# Fitting an antibody Fv to the exodeoxyribonuclease 7 small subunit

The binder covers two helical stretches of the Hahellaceae exodeoxyribonuclease 7 small subunit and the short loop between them, a surface of glutamines, leucines and charged side chains. All structures and binding effects here are computed, and none has been measured.

Target sequence: MKLADFENTLQQLEGLVQKLERGDLSLDESLSVYEQGISLSRHCQQALQTAEQKVTLLSREAIAALQKSGDGKVPTPEEEAGR

Starting Fv: VH: EVQLQQSGPELVKPGASVKMSCKASGYTFTRRSLHWVKQKPGQGLEWIGYINPKKGNTKYNEKFKGKATLTSDKSSSTAYMELSSLTSEDSAVYYCARENTFRYWGQGTLVTVSA VL: DIVMTQSPATLSVTPGDRVSLSCRASQSILDFLHWYRQKSHESPRLLIKYAKRLNSGIPSRFSGSGSGSDFTLSINSVEPEDVGVYYCQNDMGIPHTFGSGTKLEIK

In silico complex, binder last:
Amino acid sequence: MKLADFENTLQQLEGLVQKLERGDLSLDESLSVYEQGISLSRHCQQALQTAEQKVTLLSREAIAALQKSGDGKVPTPEEEAGR
Amino acid sequence: EVQLQQSGPELVKPGASVKMSCKASGYTFTRRSLHWVKQKPGQGLEWIGYINPKKGNTKYNEKFKGKATLTSDKSSSTAYMELSSLTSEDSAVYYCARENTFRYWGQGTLVTVSA
Amino acid sequence: DIVMTQSPATLSVTPGDRVSLSCRASQSILDFLHWYRQKSHESPRLLIKYAKRLNSGIPSRFSGSGSGSDFTLSINSVEPEDVGVYYCQNDMGIPHTFGSGTKLEIK
């Protein structure tokens, strides 16, 4: 899921919430809005999981870059697992 | 036979305010939101905002915040829109419309702002 | 704000023609798209709701299609009473933006 798709999905979720807040939907319309909301929420959850994985990889790359540039390193507890 | 009966035309001067009405009949007034839409002569439609008559809560198009104020009166089944600080750009027909699909529309209120 | 782009701006047809009116949203609005017709000196009238659902009392010659960002209103055999301006309307979120309209004329 692209970043632009994530932002669009959040806007769609906000729109669905606004429809429910308006309080003028029939039961069938409310169920349809709720079902679409659940689907959009799952898409957002998947995108966040992907972004978390990317952040984890970037953090590992940043740690590796610091290890290359450091001479008498002082390891931190959170980073020691690799040593 | 849902009906939305709007108040008559208004001729007003720049800088003044105008308050128009939309009287609903044929349904339970508090069960549906009422929306307001602007149409300048020979032009398209522009959504202003809505009011939920049950709780009195409102939402506005950001463009109309400070210009339009939406209220309602449950006892008379009537929604109101007040336009403030009128300019020639406010000269238009203003419609009220019911619920999210705008299935029912009032007949429109013509506002003419003229010096 | 979601921009609704309608084309063509004007459409001149002969009774009996099949016509299609286009509406494009600047981002996906799922199926929260409604179509209206406005005749001269009248309030708009709802034709199609949720992109494809024919409103009660509207002739079956009208139909809607599309989802997401590209939508079409079709009239399979235009009648003289179909003269007017057709608007699409975003109902995904606030503000509920309208297209600029397509004027349908009879030659």

HC and LC mark the binder's heavy and light chains, each numbered sequentially rather than by an antibody scheme. Each candidate is compared with the parent, the best design so far.

## The surface around Leu16

We begin with arginine in place of LC Met92, which rests against target Gln12, Gly15 and Leu16. The mutation is predicted to destabilize the complex. No reliable pose emerges, but a charge plausibly suits this partly hydrophobic patch poorly.

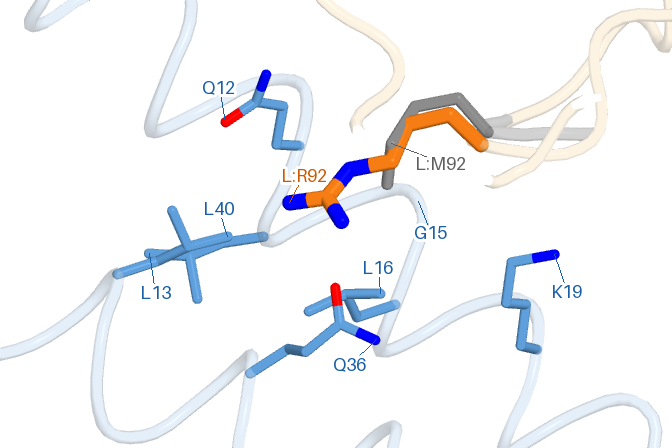
Arginine in place of LC Met92, overlaid on the parent's pose near target Gln12, Gly15 and Leu16, with the old side chain gray, the new one orange and target residues blue. Only one of the repeated predictions is pictured each time, with dashes for its possible hydrogen bonds; only those that persist from model to model count as bonds in the text.

Next come lysine in place of HC Arg32, which grazes target Asp24, and arginine in place of LC Phe32, which lies against target Leu16, Lys19 and Gln36. With both installed, the Fv is expected to be an inferior binder. Its placement is uncertain. A positive charge beside Lys19 could be unfavorable, though the two mutations cannot be separated.

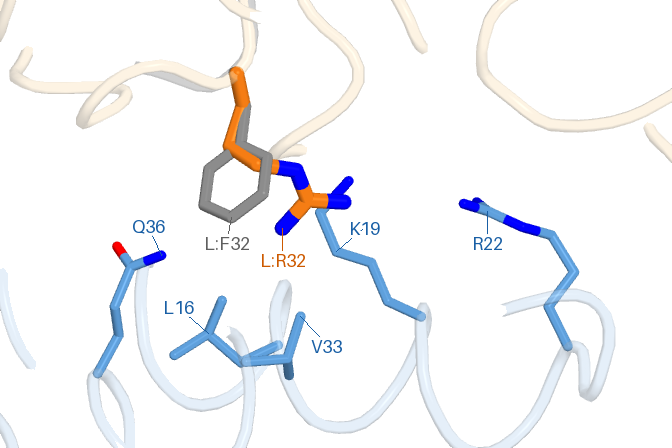
Arginine in place of LC Phe32, overlaid on the parent's pose near target Leu16, Lys19 and Gln36.

Serine in place of LC Phe32 probes the same contacts with a single mutation. Predicted binding weakens. There is no dependable pose to inspect, but serine is probably too small to cover the surface the ring does.

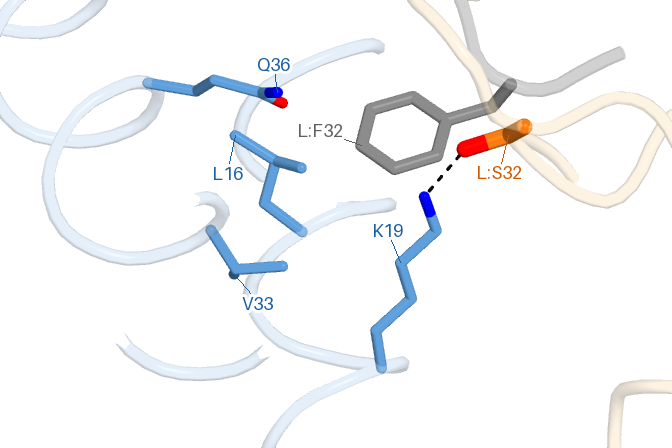
Serine in place of LC Phe32, with target Leu16, Lys19, Val33 and Gln36.

## The target loop and neighboring Lys19

Take phenylalanine in place of HC Asn100, which only brushes target Arg22 and Glu29. This is expected to weaken the complex. The new contacts are unresolved, although a bulky nonpolar ring may fit badly among these charges.

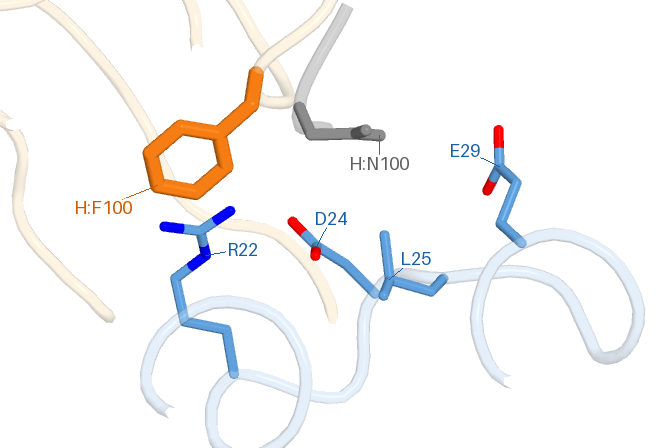
Phenylalanine in place of HC Asn100, with target Arg22, Asp24, Leu25 and Glu29.

Another candidate combines isoleucine in place of HC Arg32, arginine in place of HC Asn52 and alanine in place of LC Asp91. In the parent, Arg32 skims target Asp24, Asn52 hydrogen-bonds to the backbone of target Arg22, and Asp91 holds target Lys19 through a salt bridge and a backbone hydrogen bond. Predicted binding drops sharply, with no trustworthy pose. Removing an acid and adding a base near the target's Lys19 and Arg22 could both contribute.

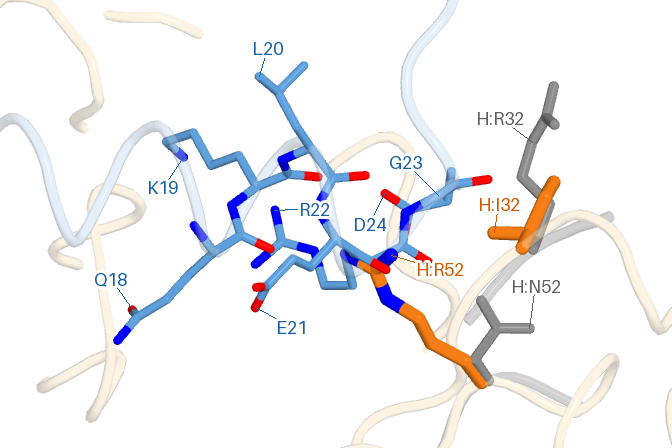
Arginine in place of HC Asn52 and isoleucine in place of HC Arg32, overlaid on the parent's pose near target Arg22, Gly23 and Asp24.

Now consider tyrosine in place of both HC Ser33 and LC Asp91. The serine touches target Arg22 and hydrogen-bonds to Asp24, while the aspartate pairs with target Lys19. The computed outcome is a much less stable complex. The binder cannot be placed with confidence, so crowding and a missing charge pair are only possible explanations.

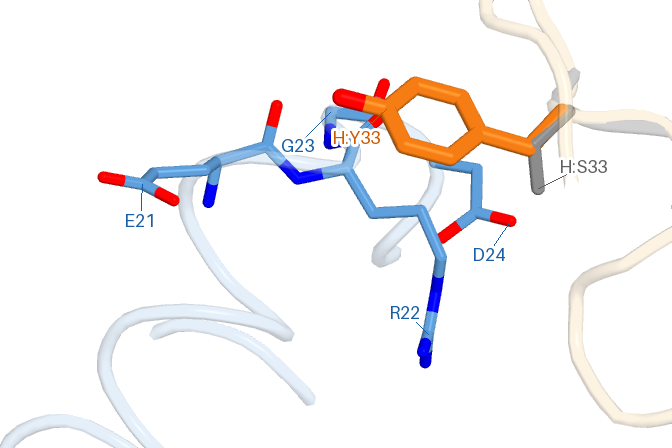
Tyrosine in place of HC Ser33, overlaid on the parent's pose near target Arg22 and Asp24.

## The light chain along the helices

The next candidate has histidine in place of LC Gln27, a hydrogen-bond partner of target Gln11. It is predicted to be a roughly equivalent binder, and the parent stays. Histidine leans on target Asn8 instead, apparently trading one peripheral contact for another.

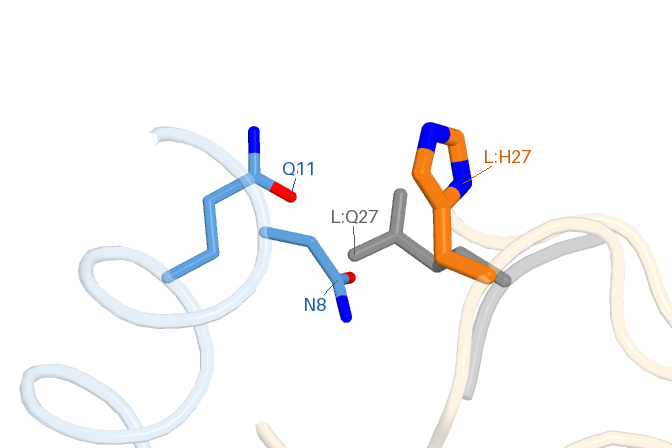
Histidine in place of LC Gln27, with target Asn8 and Gln11.

Histidine in place of LC Phe32 changes the ring that meets target Leu16, Lys19 and Gln36. Modelled binding strengthens, and this becomes the parent. His32 still lies against Leu16 and Lys19 and now hydrogen-bonds to Lys19 and Gln36, although some contacts with target Arg22 and Gln12 lapse elsewhere. Given the arginine and serine results, the site seems to favor a flat ring, preferably one with polar atoms.

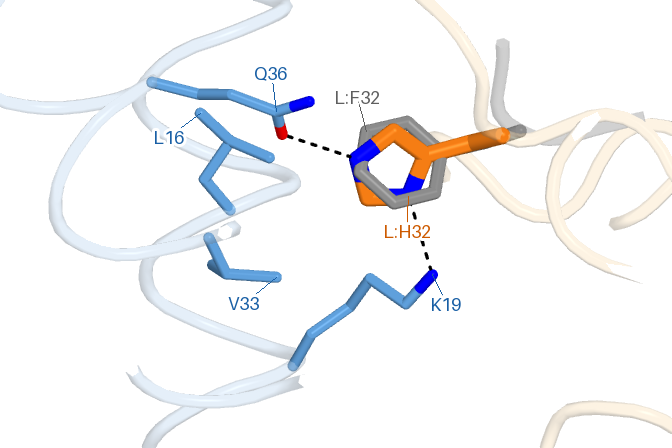
Histidine in place of LC Phe32, with target Leu16, Lys19, Val33 and Gln36.

On that parent come aspartate in place of LC Ser28, methionine in place of LC Leu30 and histidine in place of LC Tyr50. Ser28 hydrogen-bonds to target Gln12 through backbone and side chain, Leu30 touches target Gln36, and Tyr50 both rests on and hydrogen-bonds to target Glu29. The combination is expected to weaken the complex. Met30 reaches target Leu16 and Leu40 as well, but Asp28 keeps only the backbone bond and His50 only the hydrogen bond. Those losses may outweigh the wider hydrophobic contact.

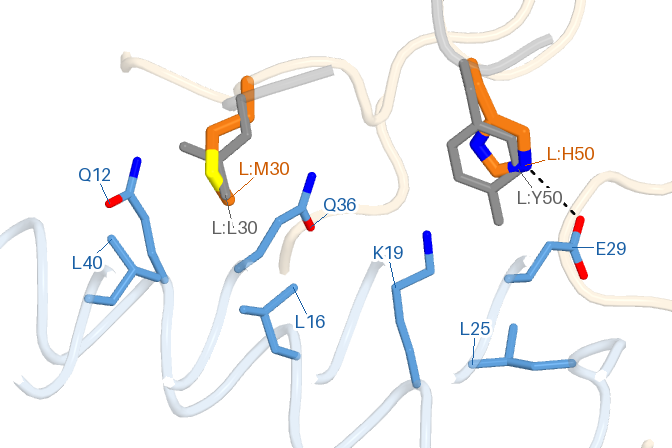
Methionine in place of LC Leu30 and histidine in place of LC Tyr50, with target Leu16, Glu29, Gln36 and Leu40.

## Both chains around Lys19 and Arg22

Here we have serine in place of HC Asn100 and leucine in place of LC Met92. In the current parent, Asn100 touches target Lys19 and hydrogen-bonds to Arg22, while Met92 covers target Gln12 and Leu16. Predicted binding rises, and both mutations carry forward. Ser100 keeps the Arg22 bond, and Leu92 adds contact with target Gly15. LC Leu30 also settles against Gln12 and Leu16, and LC Tyr50 bonds to Lys19. A closer fit along the helix is a reasonable explanation, though neither mutation is tested alone.

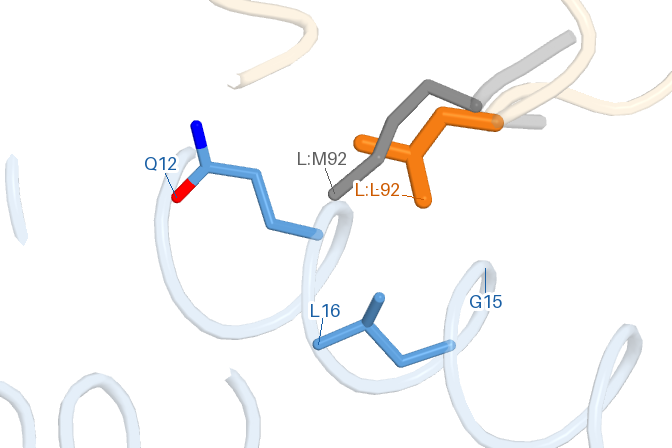
Leucine in place of LC Met92, with target Gln12, Gly15 and Leu16.

The following candidate puts glutamate in place of HC Tyr50, asparagine in place of LC Gln27 and tyrosine in place of LC Asp91. The original residues respectively lie against target Arg22, hydrogen-bond to Gln11 and form a salt bridge with Lys19. The predicted result is a strongly destabilized complex. No credible pose is available, but the absence of the Asp91 charge is again a suspect.

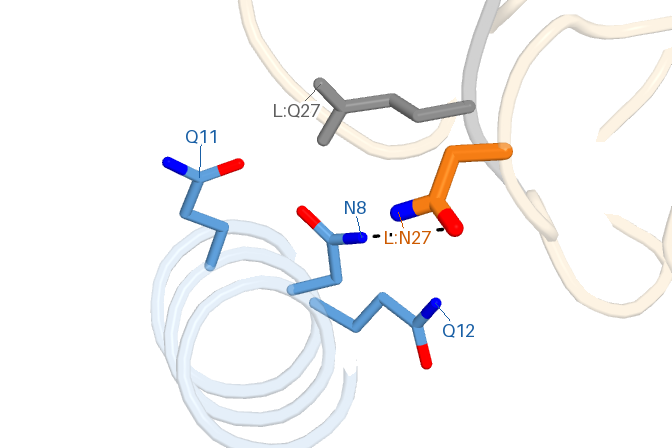
Asparagine in place of LC Gln27, with target Asn8, Gln11 and Gln12.

Alanine in place of HC Ser33 comes paired with leucine in place of HC Tyr50. Both original residues touch target Arg22, and the serine also hydrogen-bonds to target Asp24. With these installed, the Fv is modelled as a poorer binder. Leu50 maintains contact with Arg22, but Ala33 only grazes Asp24, and LC Leu30 leaves target Gln36. Losing the serine's hydrogen bonds probably contributes.

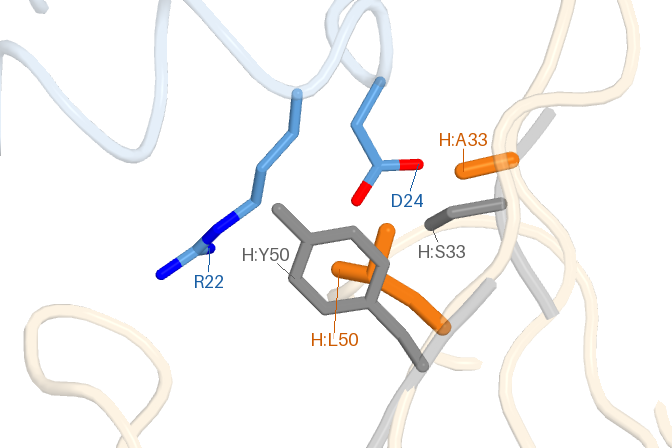
Alanine in place of HC Ser33 and leucine in place of HC Tyr50, with target Arg22 and Asp24.

## The CDR3 loops and their neighbors

Next are glycine in place of HC Glu99, threonine in place of LC Arg53 and phenylalanine in place of LC Gly93. Glu99 sits against target Asp24, Arg53 hardly reaches target Glu29, and Gly93 has no lasting target contact. Together they strengthen predicted binding and form the new parent.

Phe93 lies across target Gln11 and Gln12, Gly99 just brushes Asp24, and Thr53 makes no consistent contact. HC Arg32 and Ser33 now press against Asp24, with Ser33 hydrogen-bonding to the target's Arg22 backbone instead of Asp24. The added ring surface and the removal of an acid beside Asp24 may both help, but their shares are unknown.

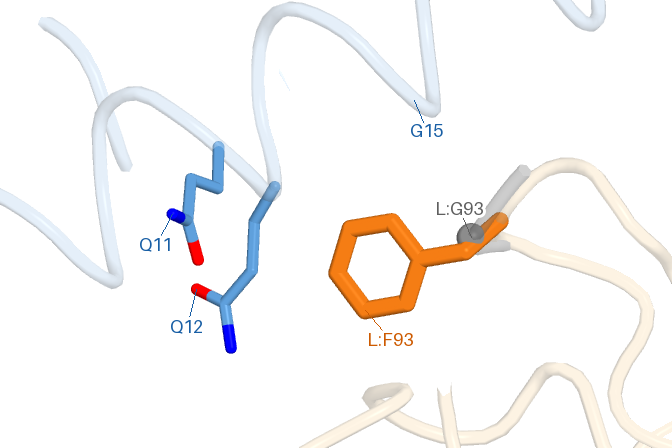
Phenylalanine in place of LC Gly93, with target Gln11, Gln12 and Gly15.

Now take tyrosine in place of HC Arg31, threonine in place of HC His35 and tyrosine in place of LC Asp91. Arg31 skims target Gly23 and Asp24, while His35 touches target Arg22 and hydrogen-bonds to Asp24. Asp91 by now forms salt bridges with both Lys19 and Arg22 of the target. These mutations are expected to weaken the complex greatly. Tyr31 grazes Asp24, and Thr35 bonds to Arg22 but loses Asp24. Tyr91 still contacts Lys19 and Arg22, yet neutral contacts probably cannot replace the salt bridges.

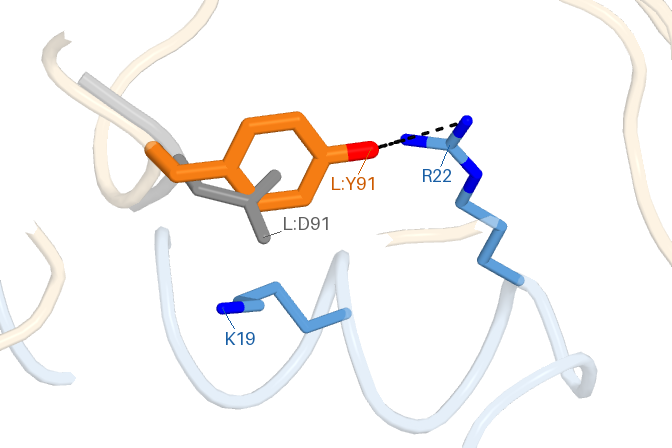
Tyrosine in place of LC Asp91, with target Lys19 and Arg22.

Glycine in place of HC Ser33 accompanies glutamate in place of LC Asp91. The serine bonds to the target's Arg22 backbone and touches Asp24, and the aspartate has its salt bridges plus a backbone bond to Lys19. Computed binding drops. Glu91 retains the salt bridges but loses that backbone bond, and Gly33 has only a backbone bond to Asp24. HC Arg32, His35 and Ser100 also lose contacts with Arg22 or Asp24. Keeping the charge is not enough here, perhaps because the longer acid or the missing hydroxyl disturbs the fit.

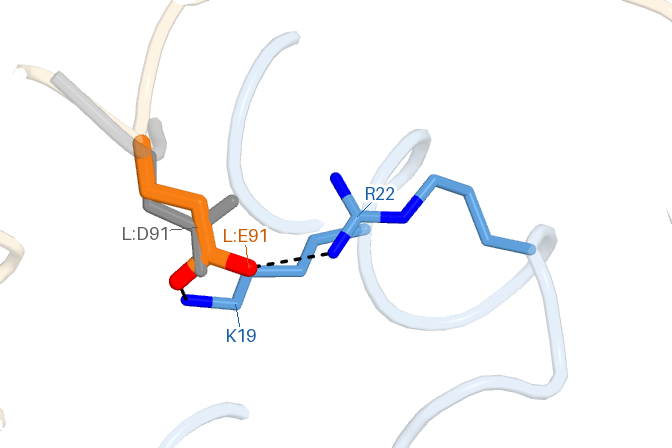
Glutamate in place of LC Asp91, with target Lys19 and Arg22.

Another candidate brings tryptophan in place of both HC Tyr50 and LC His96, with glutamine in place of HC Ser100. Tyr50 rests on target Arg22, and His96 hydrogen-bonds to it. Ser100 nestles against target Asp24 and Leu25, bonding to the Asp24 backbone and to Glu29. The complex is predicted to be far less stable. Both tryptophans touch Arg22, but the His96 hydrogen bond is gone. Gln100 touches Lys19 and Leu25 and bonds to Arg22, giving up Asp24 and Glu29. The larger side chains may together disrupt the close polar network.

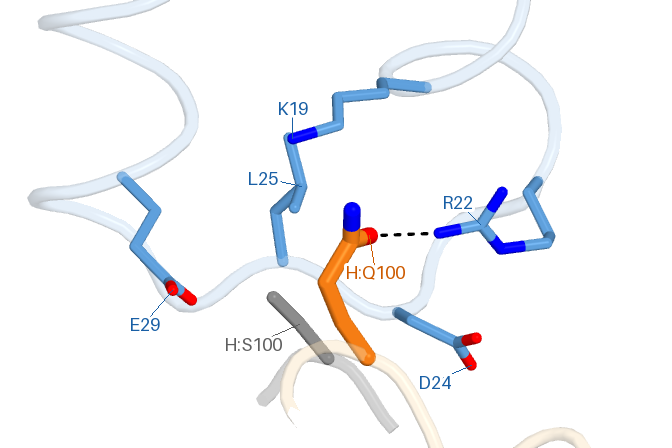
Glutamine in place of HC Ser100, with target Lys19, Arg22, Asp24, Leu25 and Glu29.

## What this target wants

The best design carries HC Gly99 and Ser100 with LC His32, Thr53, Leu92 and Phe93. It is predicted to bind far better than the starting Fv, with a confidently modelled interface.

Its sequence: VH: EVQLQQSGPELVKPGASVKMSCKASGYTFTRRSLHWVKQKPGQGLEWIGYINPKKGNTKYNEKFKGKATLTSDKSSSTAYMELSSLTSEDSAVYYCARGSTFRYWGQGTLVTVSA VL: DIVMTQSPATLSVTPGDRVSLSCRASQSILDHLHWYRQKSHESPRLLIKYAKTLNSGIPSRFSGSGSGSDFTLSINSVEPEDVGVYYCQNDLFIPHTFGSGTKLEIK

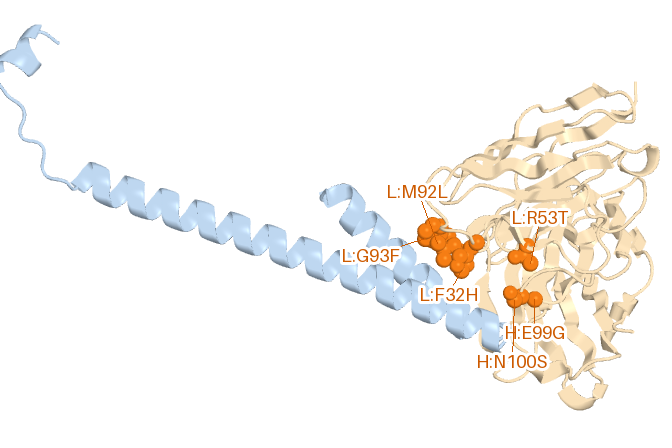
The whole final complex, with the target pale blue, the binder pale orange and side chains that differ from the start as orange spheres.

At the target's Lys19 and Arg22, the predictions favor a short acid, LC Asp91. Every candidate replacing it fares worse, though each also carries other mutations. LC His32, the one improvement isolated by a single mutation, offers a polar ring to Lys19 and Gln36. LC Tyr50 links Lys19 and Glu29, while HC Tyr50 and LC His96 flank Arg22.

Along the target's Gln11 to Leu16 stretch, the models favor hydrophobic cover from LC Leu30, Leu92 and Phe93, with LC Ser28 bonding to Gln12. Around Arg22 and the Asp24 loop, they favor compact hydrogen-bonding residues: HC Ser33, His35, Asn52 and Ser100.

The predictions argue against arginine at LC 92, shrinking LC 32 to serine, neutralizing LC 91, and crowding the target loop with large side chains at HC 33 or 100.